The target was a histidine kinase from Sphingomonadaceae, possibly a single domain of it.

Target sequence: MYRLISERMAWWPVLFDGVTEEGEVVTNKIELRFRILGEDDYVAWAQELAAPSVAEDGSEKAVSTDAAVARLMRVVSDWRGVGAENGEPLPFNAANFGALLQAPNVAPAVGRAYLACRRAAPEIREGN

Starting minibinder sequence: SEIVDLLREYDDEADYFAIIALLKGTDDEEEIQDAKDFFEEEVPPSPSVEQAIEILDRILAAL

In silico complex, binder last:
Amino acid sequence: MYRLISERMAWWPVLFDGVTEEGEVVTNKIELRFRILGEDDYVAWAQELAAPSVAEDGSEKAVSTDAAVARLMRVVSDWRGVGAENGEPLPFNAANFGALLQAPNVAPAVGRAYLACRRAAPEIREGN
Amino acid sequence: SEIVDLLREYDDEADYFAIIALLKGTDDEEEIQDAKDFFEEEVPPSPSVEQAIEILDRILAAL
């Protein structure tokens, strides 16, 4: 049986607000490299992400932080504009991405950016 | 609401679940309820819409 799998990768800006020590709201900007999943994979992935952590009905609790990071790394493969306190670029890996996702506002911003990226995917390589 | 604006912009059934995942990450009860009202009031019934409402109800119950 032959299976055709379409895979597109795109760099996309992610914007999220933070607060300075002076209480000022600032907008942070990074870039993520998104994998634009084919329709069936996207639906399955999105349904998996949306599924609630049921109480202990059958026995299970909230999805672990590591599992949540792994699910997002299905569609995020790299980053730009993320550095350590000393200004050195941080490598993209599960531990560092998980740390970024703990910052306020980041996880929703990643999701919004992915949705935007999927709609604009053919135009991203050209700087649109 | 910001999430409802997304639901209206991305009216593909596949996108509904991605947007719900965003709501789960925020723990914002008001936004979750707004999304549920959107699915109940503004979109035609379908199996996907029914599933979306069920997921939103479970998220609300878990808050």
């Amino acid at each position: 049986m032959y299976r055709l799998i379409s895979e597109r990768m795109a760099w996309w800006p992610v914007l999220f607000d933070g607060v300075t020590e002076e209480g000022e709201v600032v907008t942070n900007k990074i870039e993520l490299r998104f994998r634009i999943l084919g329709e069936d994979d996207y639906v399955a992935w999105a349904q998996e992400l949306a599924a609630p952590s049921v109480a202990e009905d059958g026995s299970e609790k909230a999805v672990s932080t590591d599992a949540a990071v792994a699910r997002l790394m299905r569609v995020v493969s790299d980053w730009r504009g993320v550095g350590a306190e000393n200004g050195e670029p941080l490598p993209f890996n599960a531990a560092n991405f998980g740390a970024l996702l703990q910052a306020p506002n980041v996880a929703p911003a990643v999701g919004r950016a992915y949705l935007a990226c999927r709609r604009a995917a053919p135009e991203i390589r050209e700087g649109n | 609401s910001e999430i409802v604006d997304l639901l209206r912009e991305y009216d593909d059934e596949a996108d509904y679940f991605a947007i719900i995942a965003l709501l789960k990450g925020t723990d914002d009860e008001e936004e979750i309820q707004d999304a549920k009202d959107f699915f109940e009031e503004e979109v035609p019934p379908s199996p996907s819409v029914e599933q979306a409402i069920e997921i939103l109800d479970r998220i609300l119950a878990a808050l």

All structures here were computed, and every binding outcome is a prediction drawn from them rather than a measurement.

## Step 1: Position 15

Mutating D to F at position 15 decreased predicted binding. In the binder's second helix, D15 had rested against the target's Y42 and formed a hydrogen bond with it. Phenylalanine is larger and cannot make that bond, and either difference may have mattered. The variant could not be placed reliably on the target, so the starting design was kept.

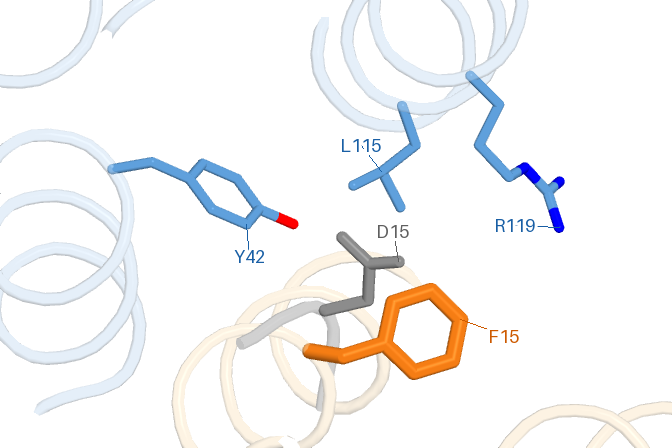
D to F at position 15 near the target's Y42, L115 and R119, with the old side chain gray, the new one orange and target residues blue. Dashes in these pictures mark polar contacts in a single prediction; only those that persist from model to model count as bonds in the text.

## Step 2: Positions 14, 22 and 59

This variant carried A to E at position 14, L to G at 22 and I to F at 59. Its predicted binding was inferior to the starting design's, and it was dropped. In the binder, A14 had lain against the target's Y42, L22 against P108, G111 and R112, and I59 had grazed A50. No dependable complex emerged. A charge beside Y42 or a helix-weakening glycine could have been responsible, but neither was tested alone.

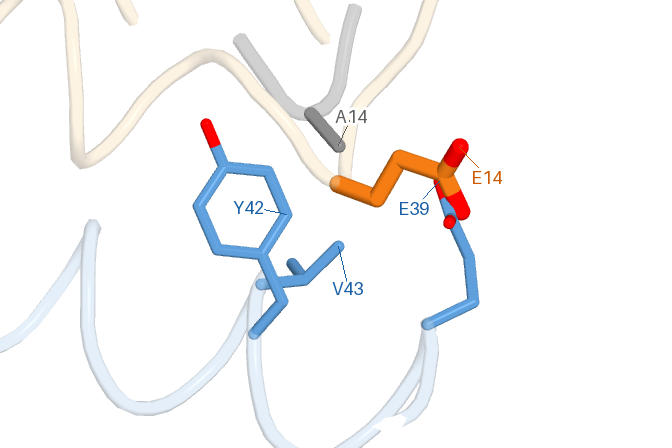
A to E at position 14, overlaid on the earlier pose, near the target's E39, Y42 and V43.

## Step 3: Position 58

With R to F at position 58, the binder appeared to match the starting design in predicted binding. R58, in its fourth helix, had leaned on the target's P52. The phenyl ring kept that contact and also reached E60, suggesting that this site could accept quite different chemistry. The mutation was not kept.

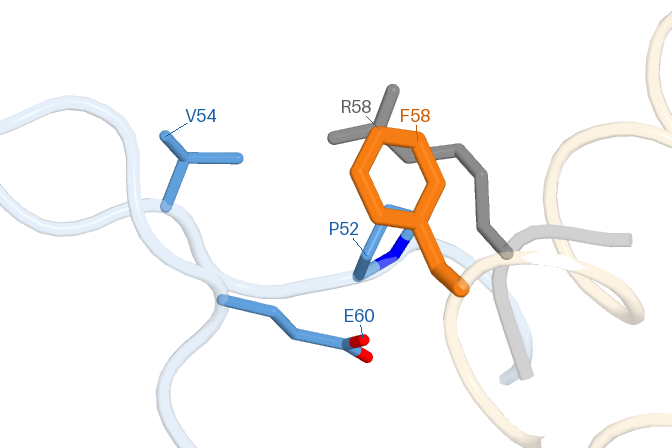
R to F at position 58, with the target's P52, V54 and E60.

## Step 4: Position 22

L to Q at position 22 was a probable improvement in modelled binding, and the variant became the best design so far. Leucine had pressed against the target's P108, G111 and R112, whereas glutamine only brushed those residues and L115. The binder's I20 also lost contact with the target's A50. A polar side chain may suit the neighborhood of the charged R112, but the contacts did not explain the gain.

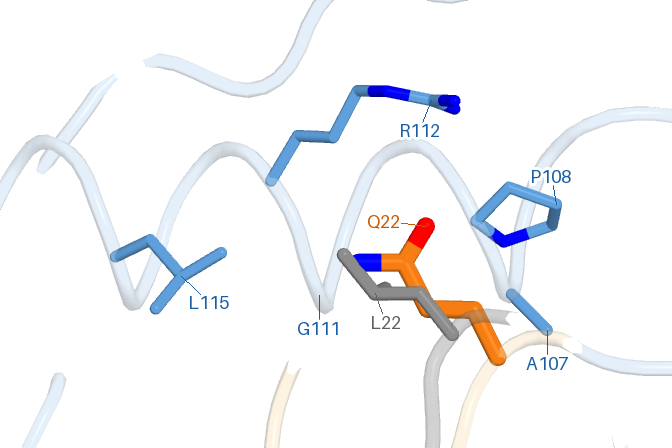
L to Q at position 22, with the target's A107, P108, G111, R112 and L115.

## Step 5: Positions 17, 19 and 58

Three mutations came together: F to Q at position 17, I to K at 19 and R to E at 58. The predicted hold was far looser than that of the best design so far, and all were discarded. The binder's F17 had covered the target's A46 and Q47, I19 had met L115, and R58 had met P52. The new complex was too uncertain to read. Replacing hydrophobic side chains with polar ones plausibly weakened the packing, though no single mutation could be blamed.

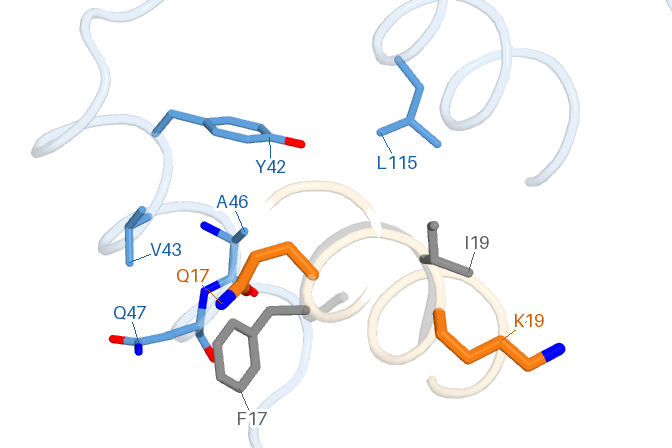
F to Q at position 17 and I to K at 19, overlaid on the earlier pose, near the target's A46, Q47 and L115.

## Step 6: Positions 9 and 17

Combining E to D at position 9 with F to W at 17 brought a large decrease in predicted binding, and neither was kept. The binder's E9, in its first helix, had only skimmed the target's R119, while F17 had sat on A46 and Q47. Tryptophan may have been too bulky there, but without a trustworthy complex, the shorter acid at 9 could not be excluded as a cause.

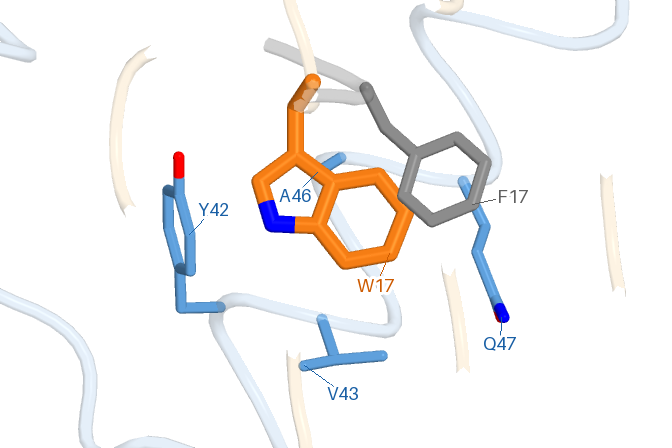
F to W at position 17, with the target's Y42, V43, A46 and Q47.

## Step 7: Position 15

Set against the best design so far, D to W at position 15 was far inferior in predicted binding and was rejected. The binder's D15 had been hydrogen-bonded to the target's Y42 while touching both Y42 and L115. As with phenylalanine, no reliable placement was found. The two results suggested that this spot suited a small hydrogen-bond acceptor better than an aromatic ring.

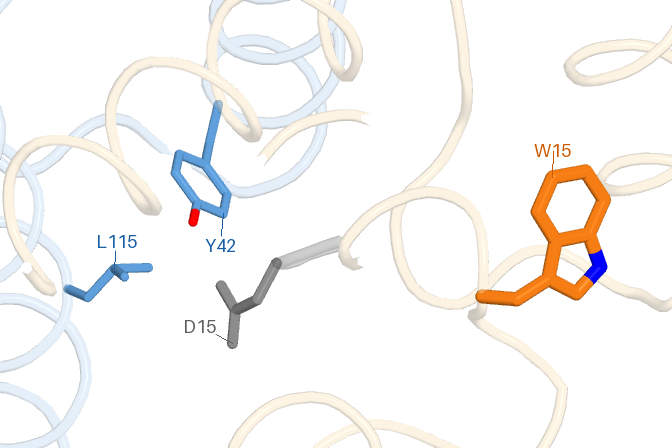
D to W at position 15, overlaid on the earlier pose, with the target's Y42 and L115.

## Step 8: Positions 10, 17 and 19

With Y to R at position 10, F to L at 17 and I to H at 19, the binder was predicted to fall far short of the best design so far. The variant was set aside, and its position on the target was uncertain. The binder's Y10, in a loop, had lain against the target's L115 and R119, F17 against A46 and Q47, and I19 against L115. Two of the mutations thus made the surroundings of L115 more polar, and one risked repelling R119, which may explain the loss.

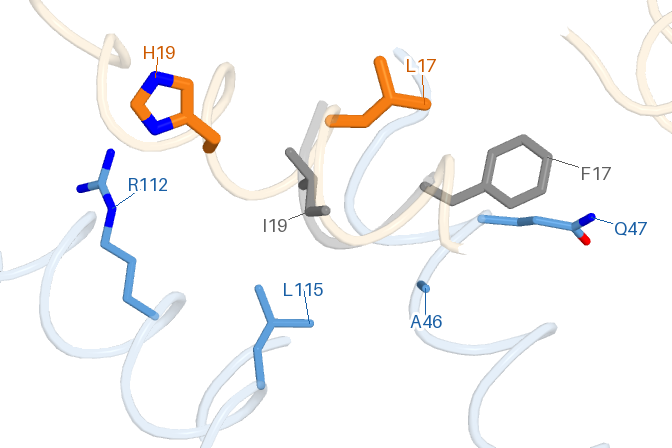
F to L at position 17 and I to H at 19, overlaid on the earlier pose, with the target's A46, Q47, R112 and L115.

## Step 9: Positions 17 and 48

F to L at position 17, paired with S to D at 48, was a probable improvement in computed binding, and both were carried forward. The binder's L17 retained the contacts with the target's A46 and Q47 and added A50. Neither serine nor aspartate at 48 touched the target consistently. Elsewhere, the binder's D15, A18 and K24 lost packing against the target's L115, Y42 and A50, respectively.

Leucine may have fitted along the target helix better than a flat ring, although it was not tested alone. Its presence here suggested that the trouble in step 8 lay at position 10 or 19.

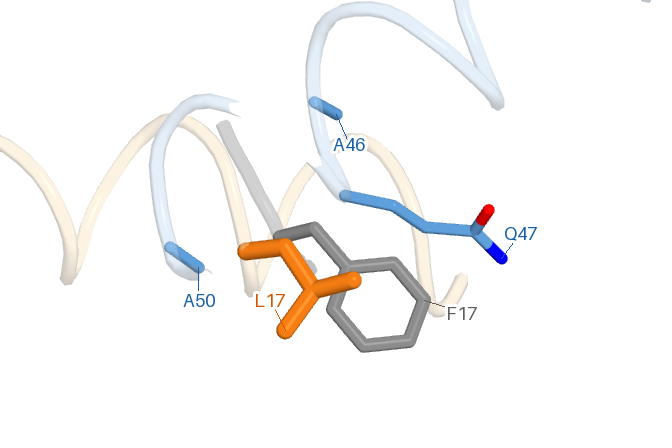
F to L at position 17, with the target's A46, Q47 and A50.

## Step 10: Position 18

The mutation A to V at position 18 made the predicted hold far tighter, and it was kept. Alanine, in the binder's second helix, had only just reached the target's Y42, W45, A46, L49 and L115. Valine settled against all of them, so its extra methyl groups probably filled an underoccupied hydrophobic pocket. Nearby contacts also firmed up, with the binder's D15 meeting the target's L115, Q22 meeting P108 and K24 meeting A50.

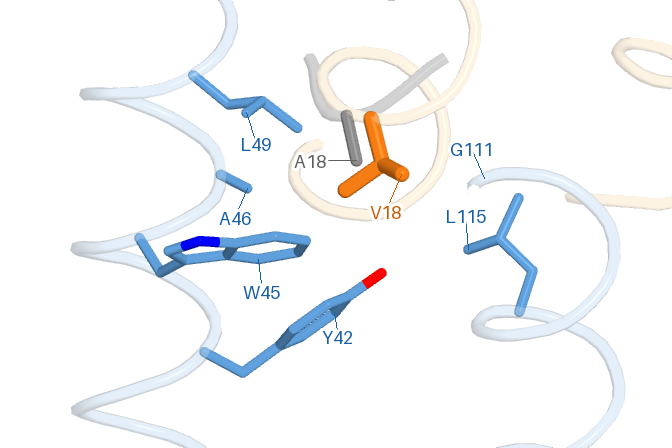
A to V at position 18, with the target's Y42, W45, A46, L49, G111 and L115.

## Step 11: Positions 54, 55 and 58

The fourth helix received E to R at position 54, I to Y at 55 and R to S at 58. Predicted binding increased, and this became the best design so far. The binder's E54 had made no lasting contact, but R54 lay against the target's E60 and took over the salt bridge that R58 had been making. Where I55 had grazed the target's A50, Y55 spread across A50, A51 and P52. S58 stayed on the target's P52 and added K61.

The binder's K24 moved from the target's A50 and A51 to V63, hydrogen-bonding to its backbone, and D48 gained a hydrogen bond to Q47. The binder's E2 lost its salt bridge to the target's R112. This step alone could not divide the credit.

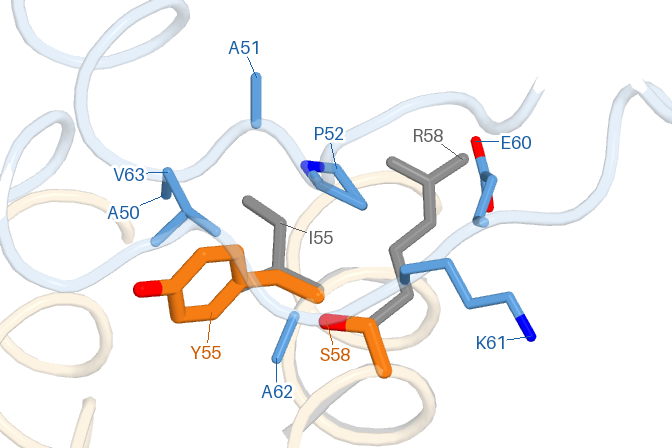
R to S at position 58 and I to Y at 55, with the old binder overlaid on the new pose, near the target's A50, A51, P52, E60 and K61.

## Step 12: Position 54

The variant with R to A at position 54 was inferior to the best design so far in predicted binding, so arginine stayed. Alanine lost both the packing and the salt bridge with the target's E60. Because this mutation came alone, it supported a real contribution from the long, positive side chain in the model.

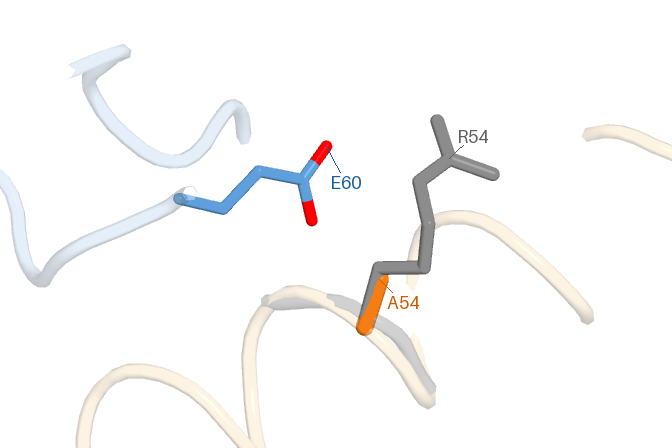
R to A at position 54, with the target's E60.

## Step 13: Position 12

With D to S at position 12, predicted binding roughly matched the best design so far, and the mutation was not adopted. The binder's D12, in a loop, had been close to the target's E39, another negative charge. Serine removed that pairing and formed no regular contact. Any repulsion was presumably mild, perhaps screened by water.

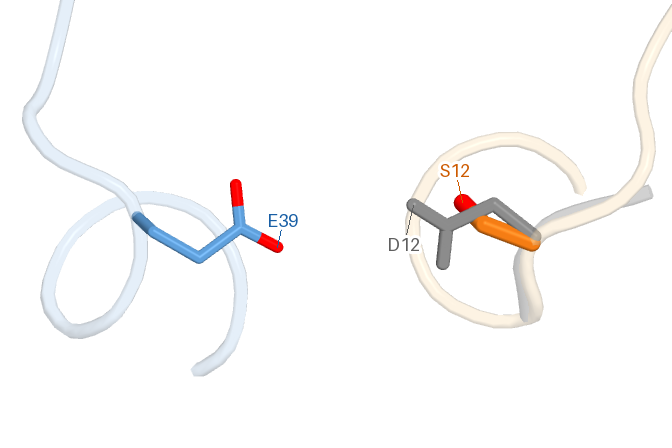
D to S at position 12, with the target's E39.

## Step 14: Positions 21 and 22

A to Y at position 21, together with Q to L at 22, was predicted to be a large impairment and was discarded. The binder's A21 had nestled against the target's L49 and A50, but tyrosine kept only L49. L22 added the target's G111 to the P108 contact made by glutamine. In the fourth helix, Q51 lost its hydrogen bond to the target's A50 backbone, R54 its packing with E60, and Y55 its contact with A51. The ring may have wedged the partners apart, although leucine at 22 had already fared worse than glutamine.

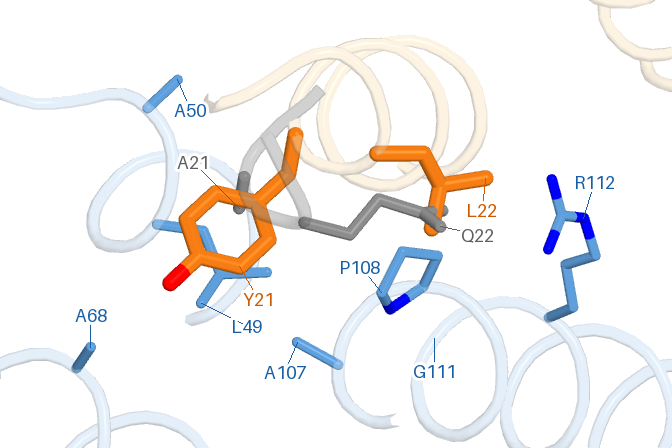
Q to L at position 22 and A to Y at 21, near the target's L49, A50, P108 and G111.

## Step 15: Position 21

On its own, A to L at position 21 left the predicted hold far looser, and alanine was retained. The binder's contact with the target's L49 and A50 gave way to a complex that could not be modelled with confidence. Together with the tyrosine variant, this suggested that the helices approached too closely here for a large side chain.

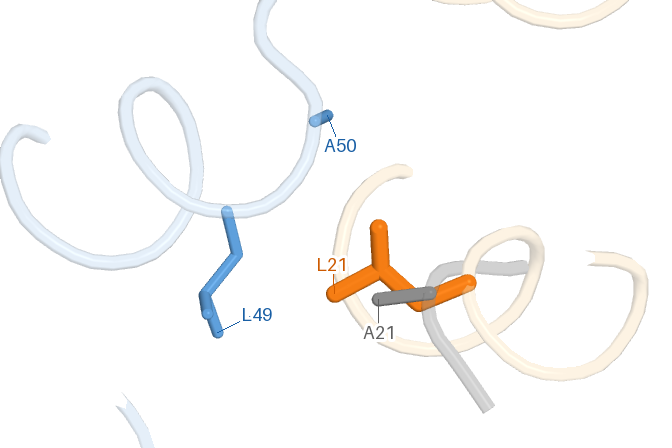
A to L at position 21, with the target's L49 and A50.

## Step 16: Positions 14, 17 and 55

Introducing A to G at position 14, L to F at 17 and Y to L at 55 decreased predicted binding, and none was kept. Glycine only brushed the target's Y42 and V43, where alanine had sat firmly, along with A46. F17 touched the same residues as leucine, while L55 kept the target's A50 and P52 but lost A51.

The binder gained contacts with the target's V43, Y42 backbone and G111, but its V18 slipped off L49 and its K24 lost the hydrogen bond to V63. Thinner packing at 14 and 55 was a plausible cause, though the effects could not be separated.

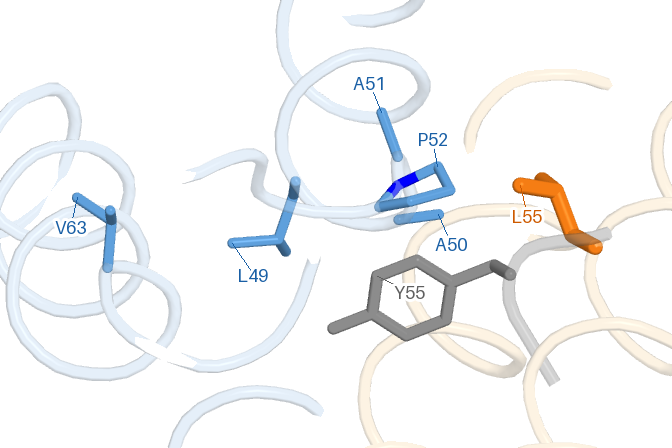
Y to L at position 55, with the target's L49, A50, A51, P52 and V63.

## Step 17: Positions 24 and 55

Compared with the best design so far, K to E at position 24 plus Y to W at 55 was far inferior in predicted binding and was dropped. The binder's K24, in a loop, had donated a hydrogen bond to the target's V63 backbone, which a glutamate side chain cannot normally do. Tryptophan may also have crowded the target's A50, A51 and P52, where tyrosine had lain. No credible complex was available to distinguish these explanations.

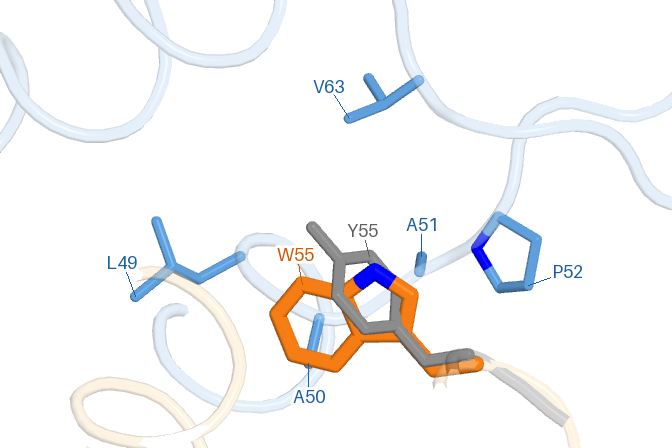
Y to W at position 55, overlaid on the earlier pose, near the target's A50, A51, P52 and V63.

## Step 18: Positions 55 and 58

With Y to I at position 55 and S to R at 58, the binder was predicted to underperform the best design so far by a wide margin, and neither reversion was kept. I55 again only grazed the target's A50. R58 touched P52 and regained its salt bridge with E60, but did not keep serine's contact with K61. The binder's K24 shifted from the target's V63 back to L49, A50 and A51, and D48 lost its bond to Q47. Since R54 was still present, the Y55 and S58 pair apparently mattered in its own right.

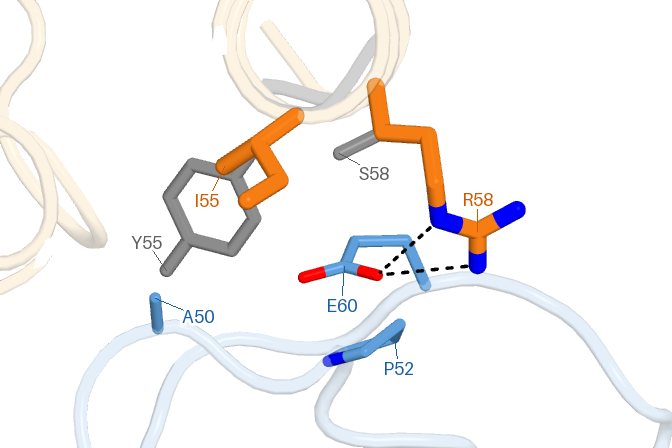
Y to I at position 55 and S to R at 58, with the old binder overlaid on the new pose, and the target's A50, P52 and E60.

## Step 19: Position 18

V to A at position 18 was a large predicted impairment, so valine stayed. Trimming the side chain that had met the target's Y42, W45, A46, L49 and L115 left the binder without a reliable placement. This mirrored step 10 and suggested that filling the pocket remained important after the fourth helix had changed.

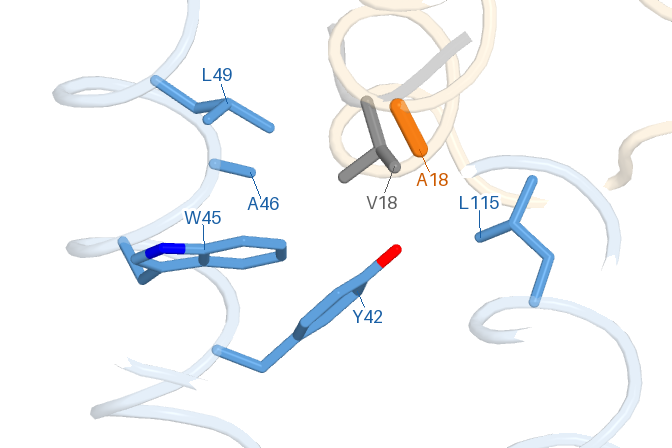
V to A at position 18, overlaid on the earlier pose, with the target's Y42, W45, A46, L49 and L115.

## The resulting design

The best design overall came from step 11. It carried L17, V18, Q22, D48, R54, Y55 and S58, had a confidently modelled interface, and was predicted to bind far better than the starting design.

Final sequence: SEIVDLLREYDDEADYLVIIAQLKGTDDEEEIQDAKDFFEEEVPPSPDVEQAIRYLDSILAAL

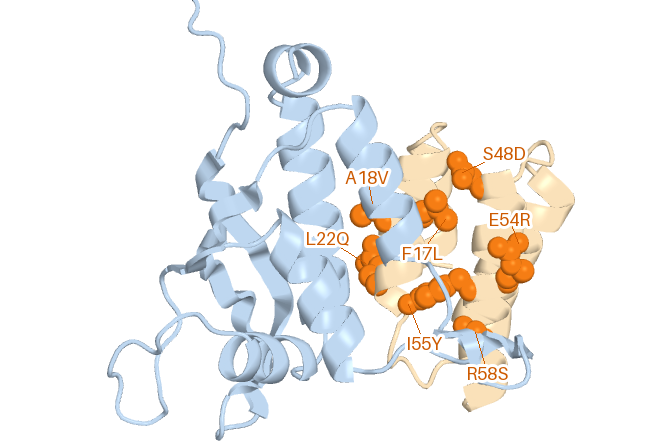
The whole final complex, with the target pale blue, the binder pale orange and side chains that differ from the start as orange spheres.

## What the predictions favor

The predictions favor a second helix whose side chains match the space available. The clearest case is valine at binder position 18, in the pocket formed by the target's Y42, W45, A46, L49 and L115. Position 21 needs to stay small against the target's L49 and A50, aspartate at 15 suits the target's Y42, and glutamine is preferred to leucine at 22. Evidence from combined mutations also supports alanine at 14, leucine at 17, and Y10 and I19 beside the target's L115.

On the fourth helix, the predictions favor arginine at 54 to pair with the target's E60, and tyrosine at 55 across A50, A51 and P52, accompanied by serine at 58. The binder's K24 and D48 add modelled hydrogen bonds to the target's V63 and Q47, though neither was tested alone.

The changes to avoid are aromatic rings at 15, bulk at 21, and alanine at 18 or 54. Polar replacements at 10, 17 or 19, tryptophan at 17 or 55, and glutamate at 24 also warrant caution, although each appeared only alongside other mutations.